# Fitting a helical minibinder to a GIY-YIG domain

The surface covered by the binder joined one face of a helix, rich in charged side chains, to an aromatic stretch at the target's C-terminus. It belonged to a GIY-YIG domain-containing protein from Rhizobiaceae, and the sequence used may represent only one domain.

Target sequence: MAGYVYIVTNHKRGTLYIGVTSDLERRIFEHREGSTPGFASKYGCNRLVWYEEHLQIGTAIQREKSLKRWYREWKIELIEKMNPDWRDLYFQLW

The binder was a helical miniprotein of 82 residues that met this surface with its second and third helices.

Starting sequence: PAFLRAALREIIAIDAAAQQQGGNGSPEAVREFKDRLADIFYDAYDRIVDTDPELARRLFRVDYDFKRTGSLTEIERLLRSL

Modelled complex:
């Protein structure tokens, strides 16, 4: 089962939330609807700015745990390598 | 807004053209179709998200529904409501 580790934000270089899911489109829809209470909802983090697919969800979970320990600037560099303009990547998840 | 109506009509036209070709295009044609629609939805959403967040939310829901169902129903409903 594939897994996705992802980063959502409220604006360019804003507050970052890292998550993991097996269904990225549905998960981002849930963030956008604000139906999931927590940090992301509290800070309006609903713009998908980075993601990474893993063939096994266990690998994505380990990657998520690692990324949560990273310095903020390292996360920003990771995002900008894939997505220099901080575009909402949700619309290309098809 | 006039640009949103135009965007929704363009999506409908692109989907109609794809259906007329039988829907069995090459992987490249399928990717191009998806990229075109993604760009239109993104551009429309990006133009309204800061100034009309409720309309942006409606557009987001319409995009989500279309990707899951392949149905133009919610796109057409949104278009009629404008």

All structures and changes in binding described here were computed, with nothing measured at the bench. Each design was made from the best one so far, called the reference, and compared with it.

## The tyrosines of helix 2 and the charged rim

The first design combined Y42W and Y45Q in helix 2 and ranked worse than the starting sequence. Binder Tyr42 had rested against target Arg87, Asp88 and Phe91, while binder Tyr45 had touched the same phenylalanine and hydrogen-bonded to target Arg32. The variant could not be placed reliably. Enlarging one ring and removing the other may have spoiled the fit around Phe91.

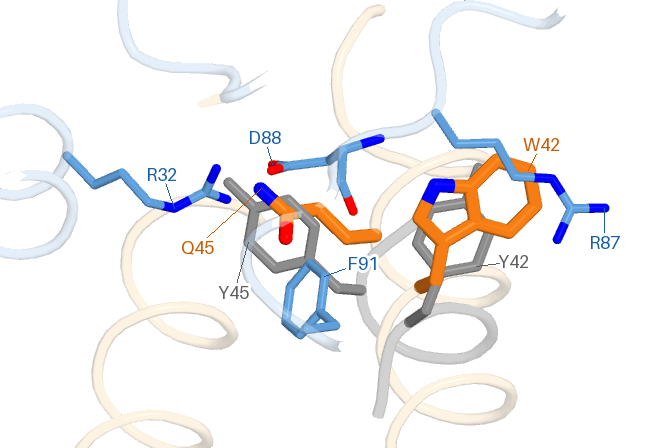
Y42W and Y45Q are shown with the old side chains in gray, the new ones in orange, and target Arg32, Arg87, Asp88 and Phe91 in blue. Each close-up shows one of several predicted models, with close polar atoms joined by dashes; the description keeps to bonds found in a majority of the models.

Pairing Y42S with D63R in helix 3 was also predicted to diminish binding. Serine removed the ring at position 42, and arginine replaced an aspartate that had hydrogen-bonded to target Tyr90 and touched Phe91. No dependable binding arrangement emerged, and either substitution could have been responsible.

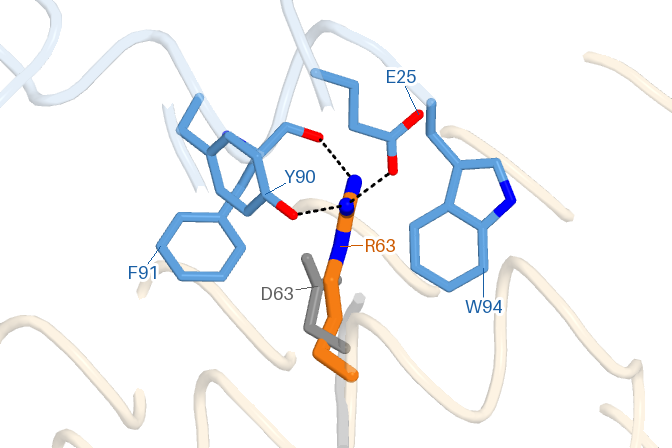
D63R is shown with target Glu25, Tyr90, Phe91 and Trp94.

V49R, in helix 2, left the ranking about the same and was not kept. The valine had made no lasting contact with the target, and the arginine lay near the like charge of target Arg47. Elsewhere, binder Tyr64 traded its contact with target Arg26 for one with Glu25, to no evident advantage.

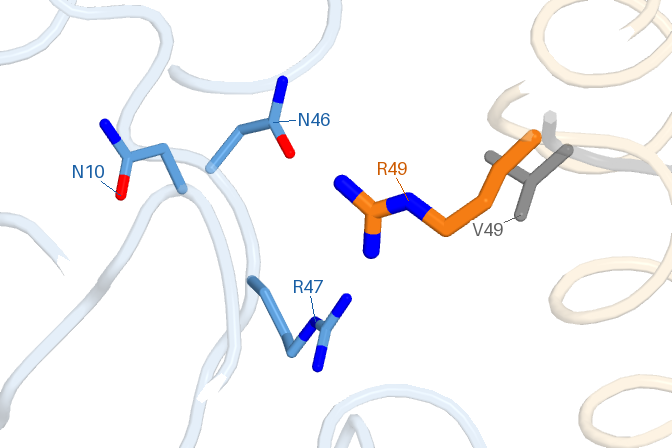
V49R appears beside target Asn10, Asn46 and Arg47.

R57K with R61P, both in helix 3, gave a predicted loss. Both arginines had formed salt bridges with target Glu33, and binder Arg61 had also leaned on target Phe29. The variant's placement was uncertain. Lysine preserves the charge, whereas proline removes it and tends to break helices, so R61P was the likelier cause, although it was not tested alone.

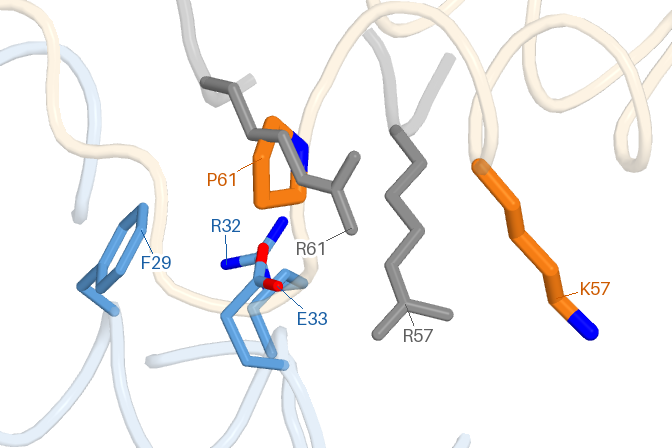
R57K and R61P are overlaid on the earlier design's pose, near target Phe29, Arg32 and Glu33.

## Helix 3 and the target's C-terminal residues

The single substitution D63E ranked lower than the reference. Glutamate kept the negative charge but added a methylene group, and the complex was no longer modelled with confidence. The aspartate's hydrogen bond to target Tyr90 may have depended on its shorter reach.

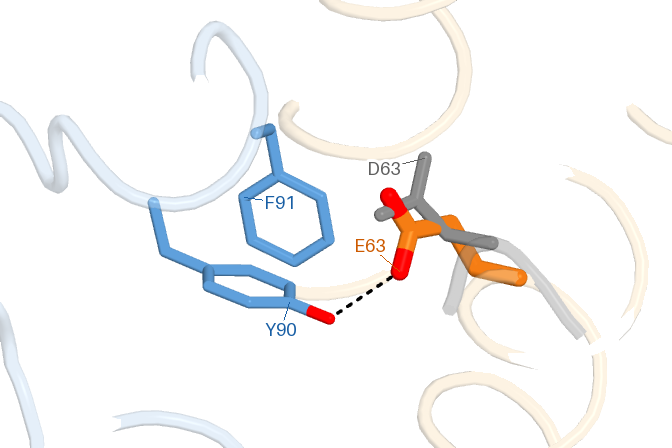
D63E is shown next to target Tyr90 and Phe91.

K67A, one turn along helix 3, was likewise predicted to diminish binding. Binder Lys67 had donated hydrogen bonds to the backbone of target Tyr90 and Phe91 and lain against Trp94. Alanine's side chain cannot make such bonds, a plausible reason for the loss, though there was no reliable structure to check.

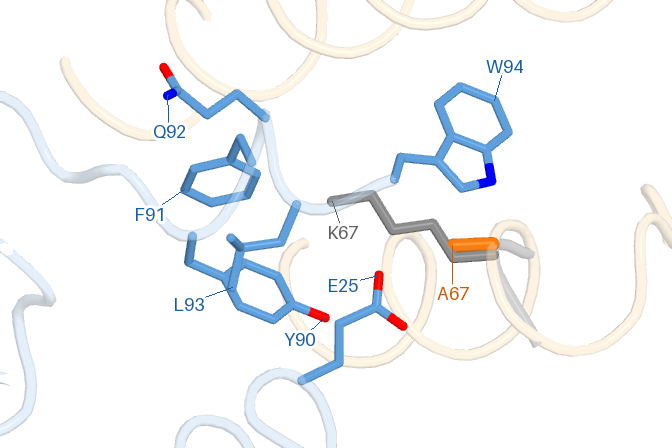
K67A is overlaid on the earlier design's pose, with target Glu25 and Tyr90 through Trp94.

D63K together with K67A ranked far better and became the new reference. Where the aspartate had hydrogen-bonded to target Tyr90, binder Lys63 formed a salt bridge with target Glu25, ran along Tyr90, Phe91 and Trp94, and hydrogen-bonded to the backbone of Leu93. Binder Ala67 still touched target Trp94. Lysine suited this site chemically, offering a hydrocarbon stem to the rings and a charged tip to the polar groups.

The surroundings also shifted. Binder Phe41 reached target Trp94, and binder Tyr64 gained contact with target Glu25 and a backbone hydrogen bond to Tyr90. Target Trp94 lost its contact with binder Phe33 and its hydrogen bond from Lys34, and binder Tyr42 parted from target Asp88. Since K67A alone had ranked worse, the gain appeared to require Lys63. The alanine may have made room for it, but D63K was never tried alone.

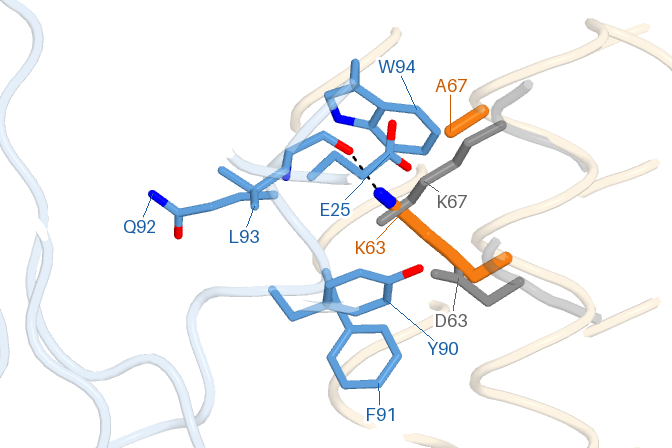
D63K and K67A are shown among target Glu25 and Tyr90 through Trp94.

On this new reference, Y45F with K63I produced a large predicted loss. Phenylalanine lacked the hydroxyl that binder Tyr45 had offered to target Arg32. Isoleucine could reproduce neither the lysine's salt bridge to target Glu25 nor its hydrogen bond to Leu93. The binder had no well-defined placement, suggesting that hydrophobic bulk was not enough at one or both positions.

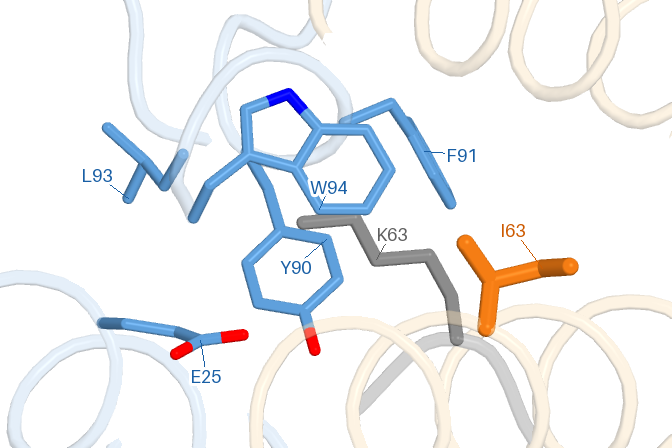
K63I is superimposed on the earlier design's pose, with target Glu25, Tyr90, Phe91, Leu93 and Trp94.

The design carrying F60D and K63L also ranked far worse. Binder Phe60, in helix 3, had nestled among target Phe29, Arg32, Tyr90 and Phe91, a largely aromatic setting where burying a carboxylate would probably be costly. Leucine at 63 again removed the lysine's charged tip. No trustworthy complex was obtained, and the two effects could not be separated.

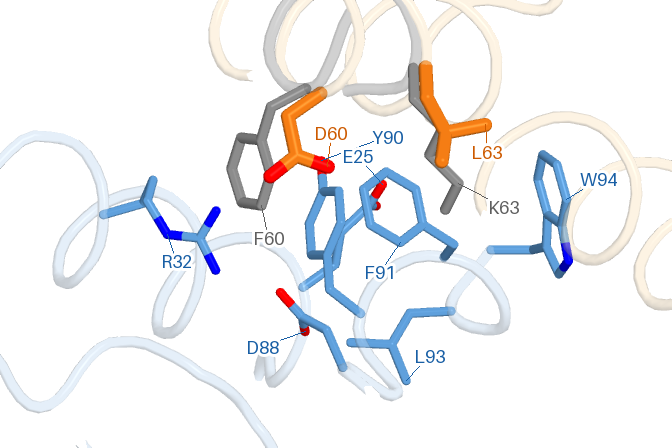
F60D and K63L are overlaid on the earlier design's pose, with target residues including Glu25, Arg32, Tyr90, Phe91 and Trp94.

Y64W, in helix 3, ranked lower. Like the tyrosine, tryptophan lay against target Glu25, Arg26 and Phe29, but the backbone hydrogen bond to Tyr90 disappeared. Binder Phe60 also lost touch with target Phe91, binder Arg61 left target Phe29, and binder Arg68 lost a salt bridge to target Glu25. The larger ring seemed to fit at the expense of its neighbours along the helix.

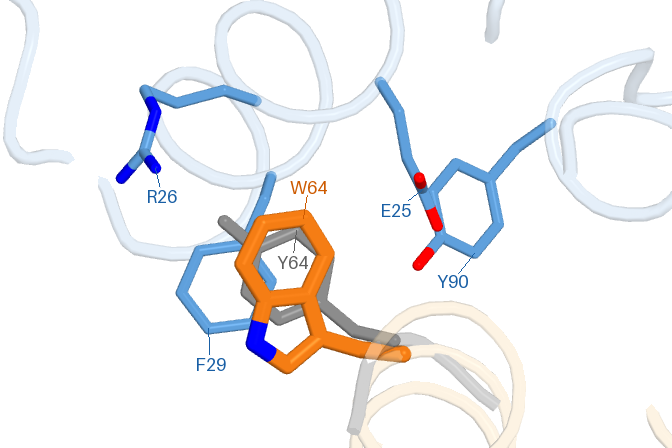
Y64W is shown against target Glu25, Arg26, Phe29 and Tyr90.

## The aromatic patch and its border

V49R, now made alongside Lys63 and Ala67, was predicted to boost binding and was carried forward. As before, a valine with no stable target contact gave way to an arginine near target Arg47, a pairing of like charges that did not explain the gain. The new contacts arose elsewhere: binder Asp39 formed a salt bridge with target Arg87, and binder Phe60 made a backbone hydrogen bond to target Tyr90. The benefit may therefore have been indirect, and it had not appeared in the starting background.

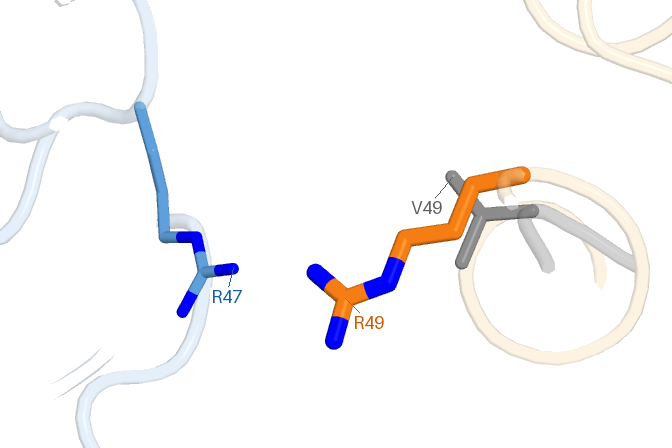
V49R is shown near target Arg47.

F66N, in helix 3, ranked far below the updated reference. Binder Phe66 had lain against target Trp94, and with asparagine there the binding arrangement became uncertain. A small polar amide was probably a poor replacement for a ring beside the tryptophan's broad indole.

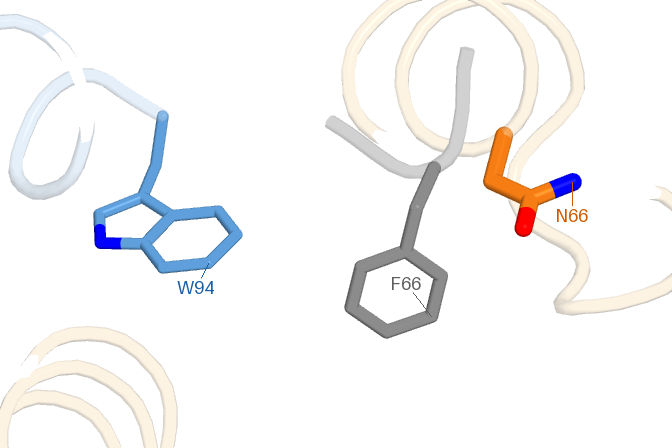
F66N is laid onto the earlier design's pose beside target Trp94.

A large predicted loss followed A38F with R57D. In helix 2, binder Ala38 had touched target Gln92, and phenylalanine extended that contact to Arg87 and Phe91. Aspartate at 57 gave up the salt bridge to target Glu33 and only grazed Arg32. Binder Tyr45 settled against target Arg32, while binder Phe60 lost target Phe91. The charge reversal, crowding by the new ring, or both may have outweighed the added contact.

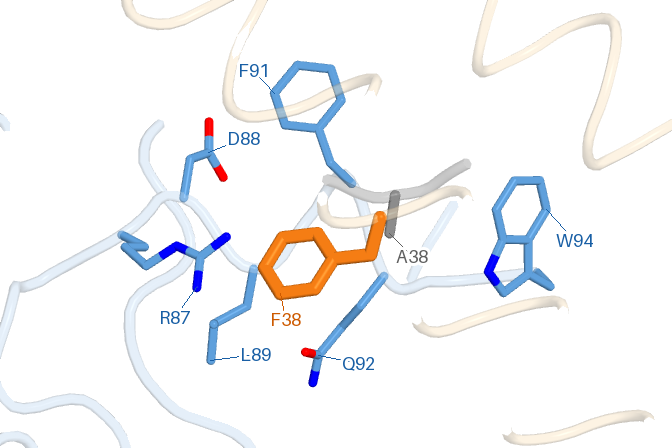
A38F appears with target Arg87, Asp88, Leu89, Phe91, Gln92 and Trp94.

Combining F60V with A67K was predicted to diminish binding sharply. Valine was probably too small to fill the space that binder Phe60 had occupied among target Phe29, Arg32, Tyr90 and Phe91. Restoring binder Lys67, where alanine had touched target Trp94, also put a second positive charge one turn from binder Lys63. Without a reliable model of the complex, both explanations remained tentative.

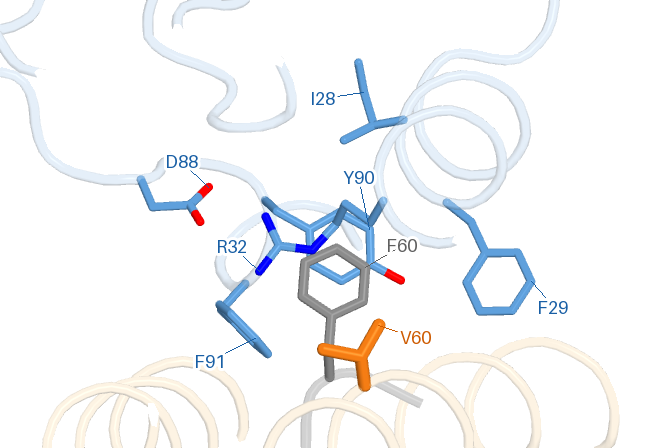
F60V is shown among target Ile28, Phe29, Arg32, Asp88, Tyr90 and Phe91.

F41M with Y64W ranked far lower. Binder Phe41, in helix 2, had spanned target Phe91 and Trp94, and binder Tyr64 had linked the target's helical face to Tyr90. The variant found no convincing position on the target. Y64W had already been unfavorable on an earlier reference, and exchanging a flat ring for flexible methionine may have added to the cost.

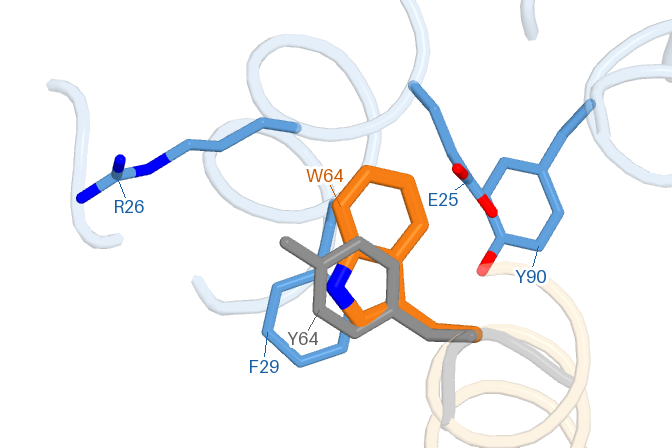
Y64W is overlaid on the earlier design's pose, with target Glu25, Arg26, Phe29 and Tyr90.

## The edges of the interface

D39E and D46E, both in helix 2, gave a predicted gain, and this design became the reference. Binder Glu39 kept the aspartate's salt bridge to target Arg87, while position 46 had no persistent target contact before or after. The contacts thus did not explain the improvement. Glutamate generally favors helices more than aspartate does, and its longer reach may have eased the salt bridge, but neither substitution was tested separately.

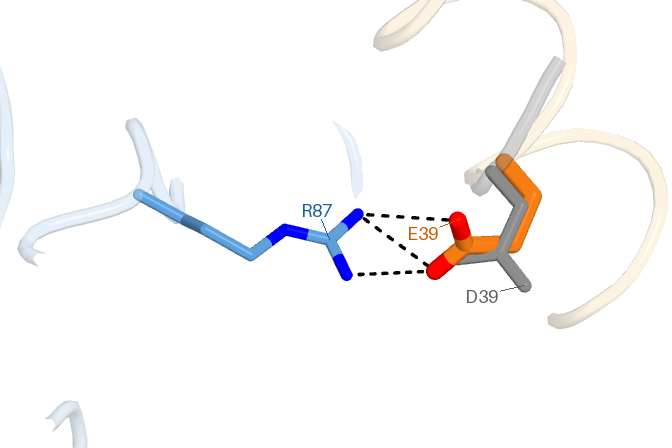
D39E is shown with target Arg87.

A38G with D50T, also in helix 2, made no appreciable difference to the ranking, and the reference stood. Where the alanine had contacted target Gln92, glycine only brushed Phe91 and Trp94. Neither residue at binder position 50 engaged the target consistently. The result suggested that the alanine's small contact contributed little.

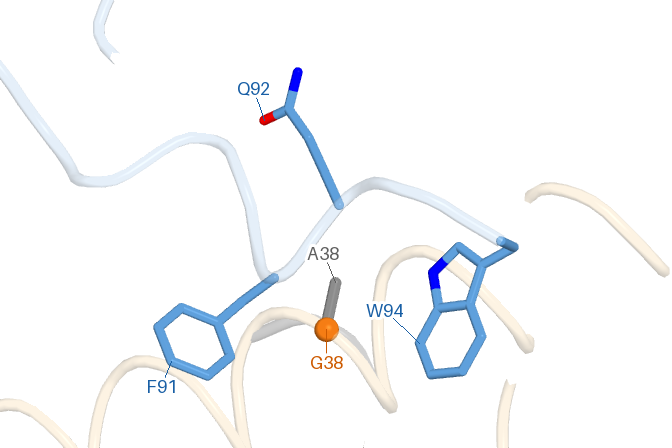
A38G appears near target Phe91, Gln92 and Trp94.

V62A in helix 3 and L78F in helix 4 ranked about level with the reference and were not adopted. Neither position held a stable target contact before or after. The backbone hydrogen bonds linking binder Lys34 to target Trp94 and binder Tyr64 to target Tyr90 were lost, so not every modelled contact that changed moved the ranking.

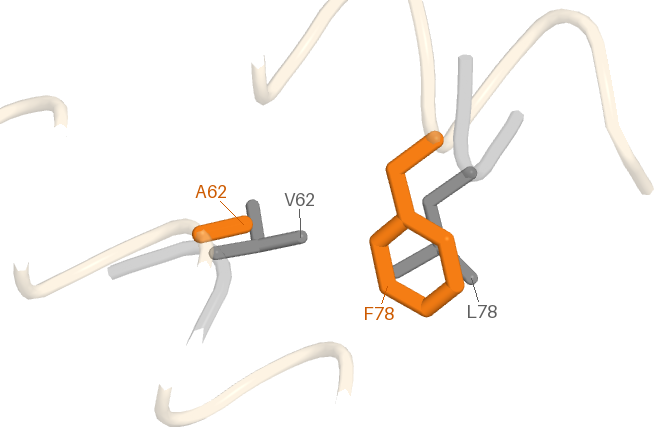
V62A and L78F are shown with no target residue close enough to be drawn.

## The interface as a whole

The best design carried D39E, D46E, V49R, D63K and K67A. It ranked far better than the starting design, and its interface was predicted with confidence.

Final sequence: PAFLRAALREIIAIDAAAQQQGGNGSPEAVREFKDRLAEIFYDAYERIRDTDPELARRLFRVKYDFARTGSLTEIERLLRSL

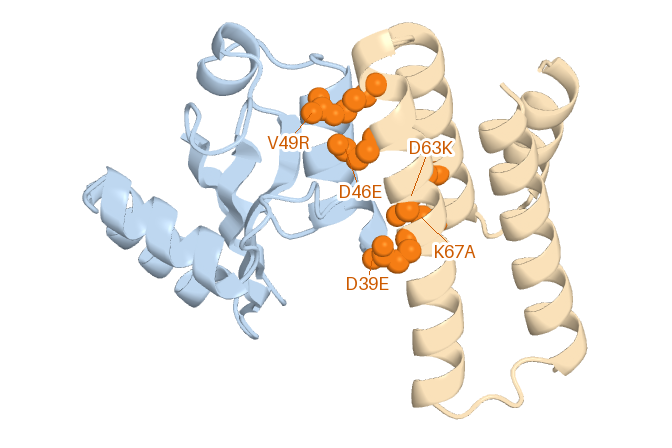
The whole final complex is shown with the target in pale blue, the binder in pale orange, and the side chains that differ from the start as orange spheres.

The predictions favored a binder that met the target's rings with rings of its own. Binder Phe41, Tyr42, Tyr45 and Phe60 surrounded target Phe91, binder Phe60 and Tyr64 covered target Phe29, and binder Phe41 and Phe66, helped by Lys34 and Leu37, flanked target Trp94. The largest predicted gain came from lysine at 63 paired with alanine at 67, which brought a long, positively charged side chain to target Glu25 and the backbone of Leu93.

Around that core, the favored design mostly offered complementary polar groups: binder Glu39 for target Arg87, binder Tyr45 for target Arg32, binder Arg61 for target Glu33, and binder Arg68 for target Asp23 and Glu25. Glutamates at 39 and 46 were favored as a pair, and arginine at 49 only once Lys63 and Ala67 were present.

The predictions disfavored tryptophan at binder position 64, asparagine at 66, glutamate at 63, and removing Lys67 while Asp63 remained. With less certainty, because the substitutions came in pairs, they also argued against a hydrophobic residue at 63, a small or acidic one at 60, proline at 61, added bulk at 38, charge reversal at 57, and replacing the aromatic residues at 41, 42 and 45.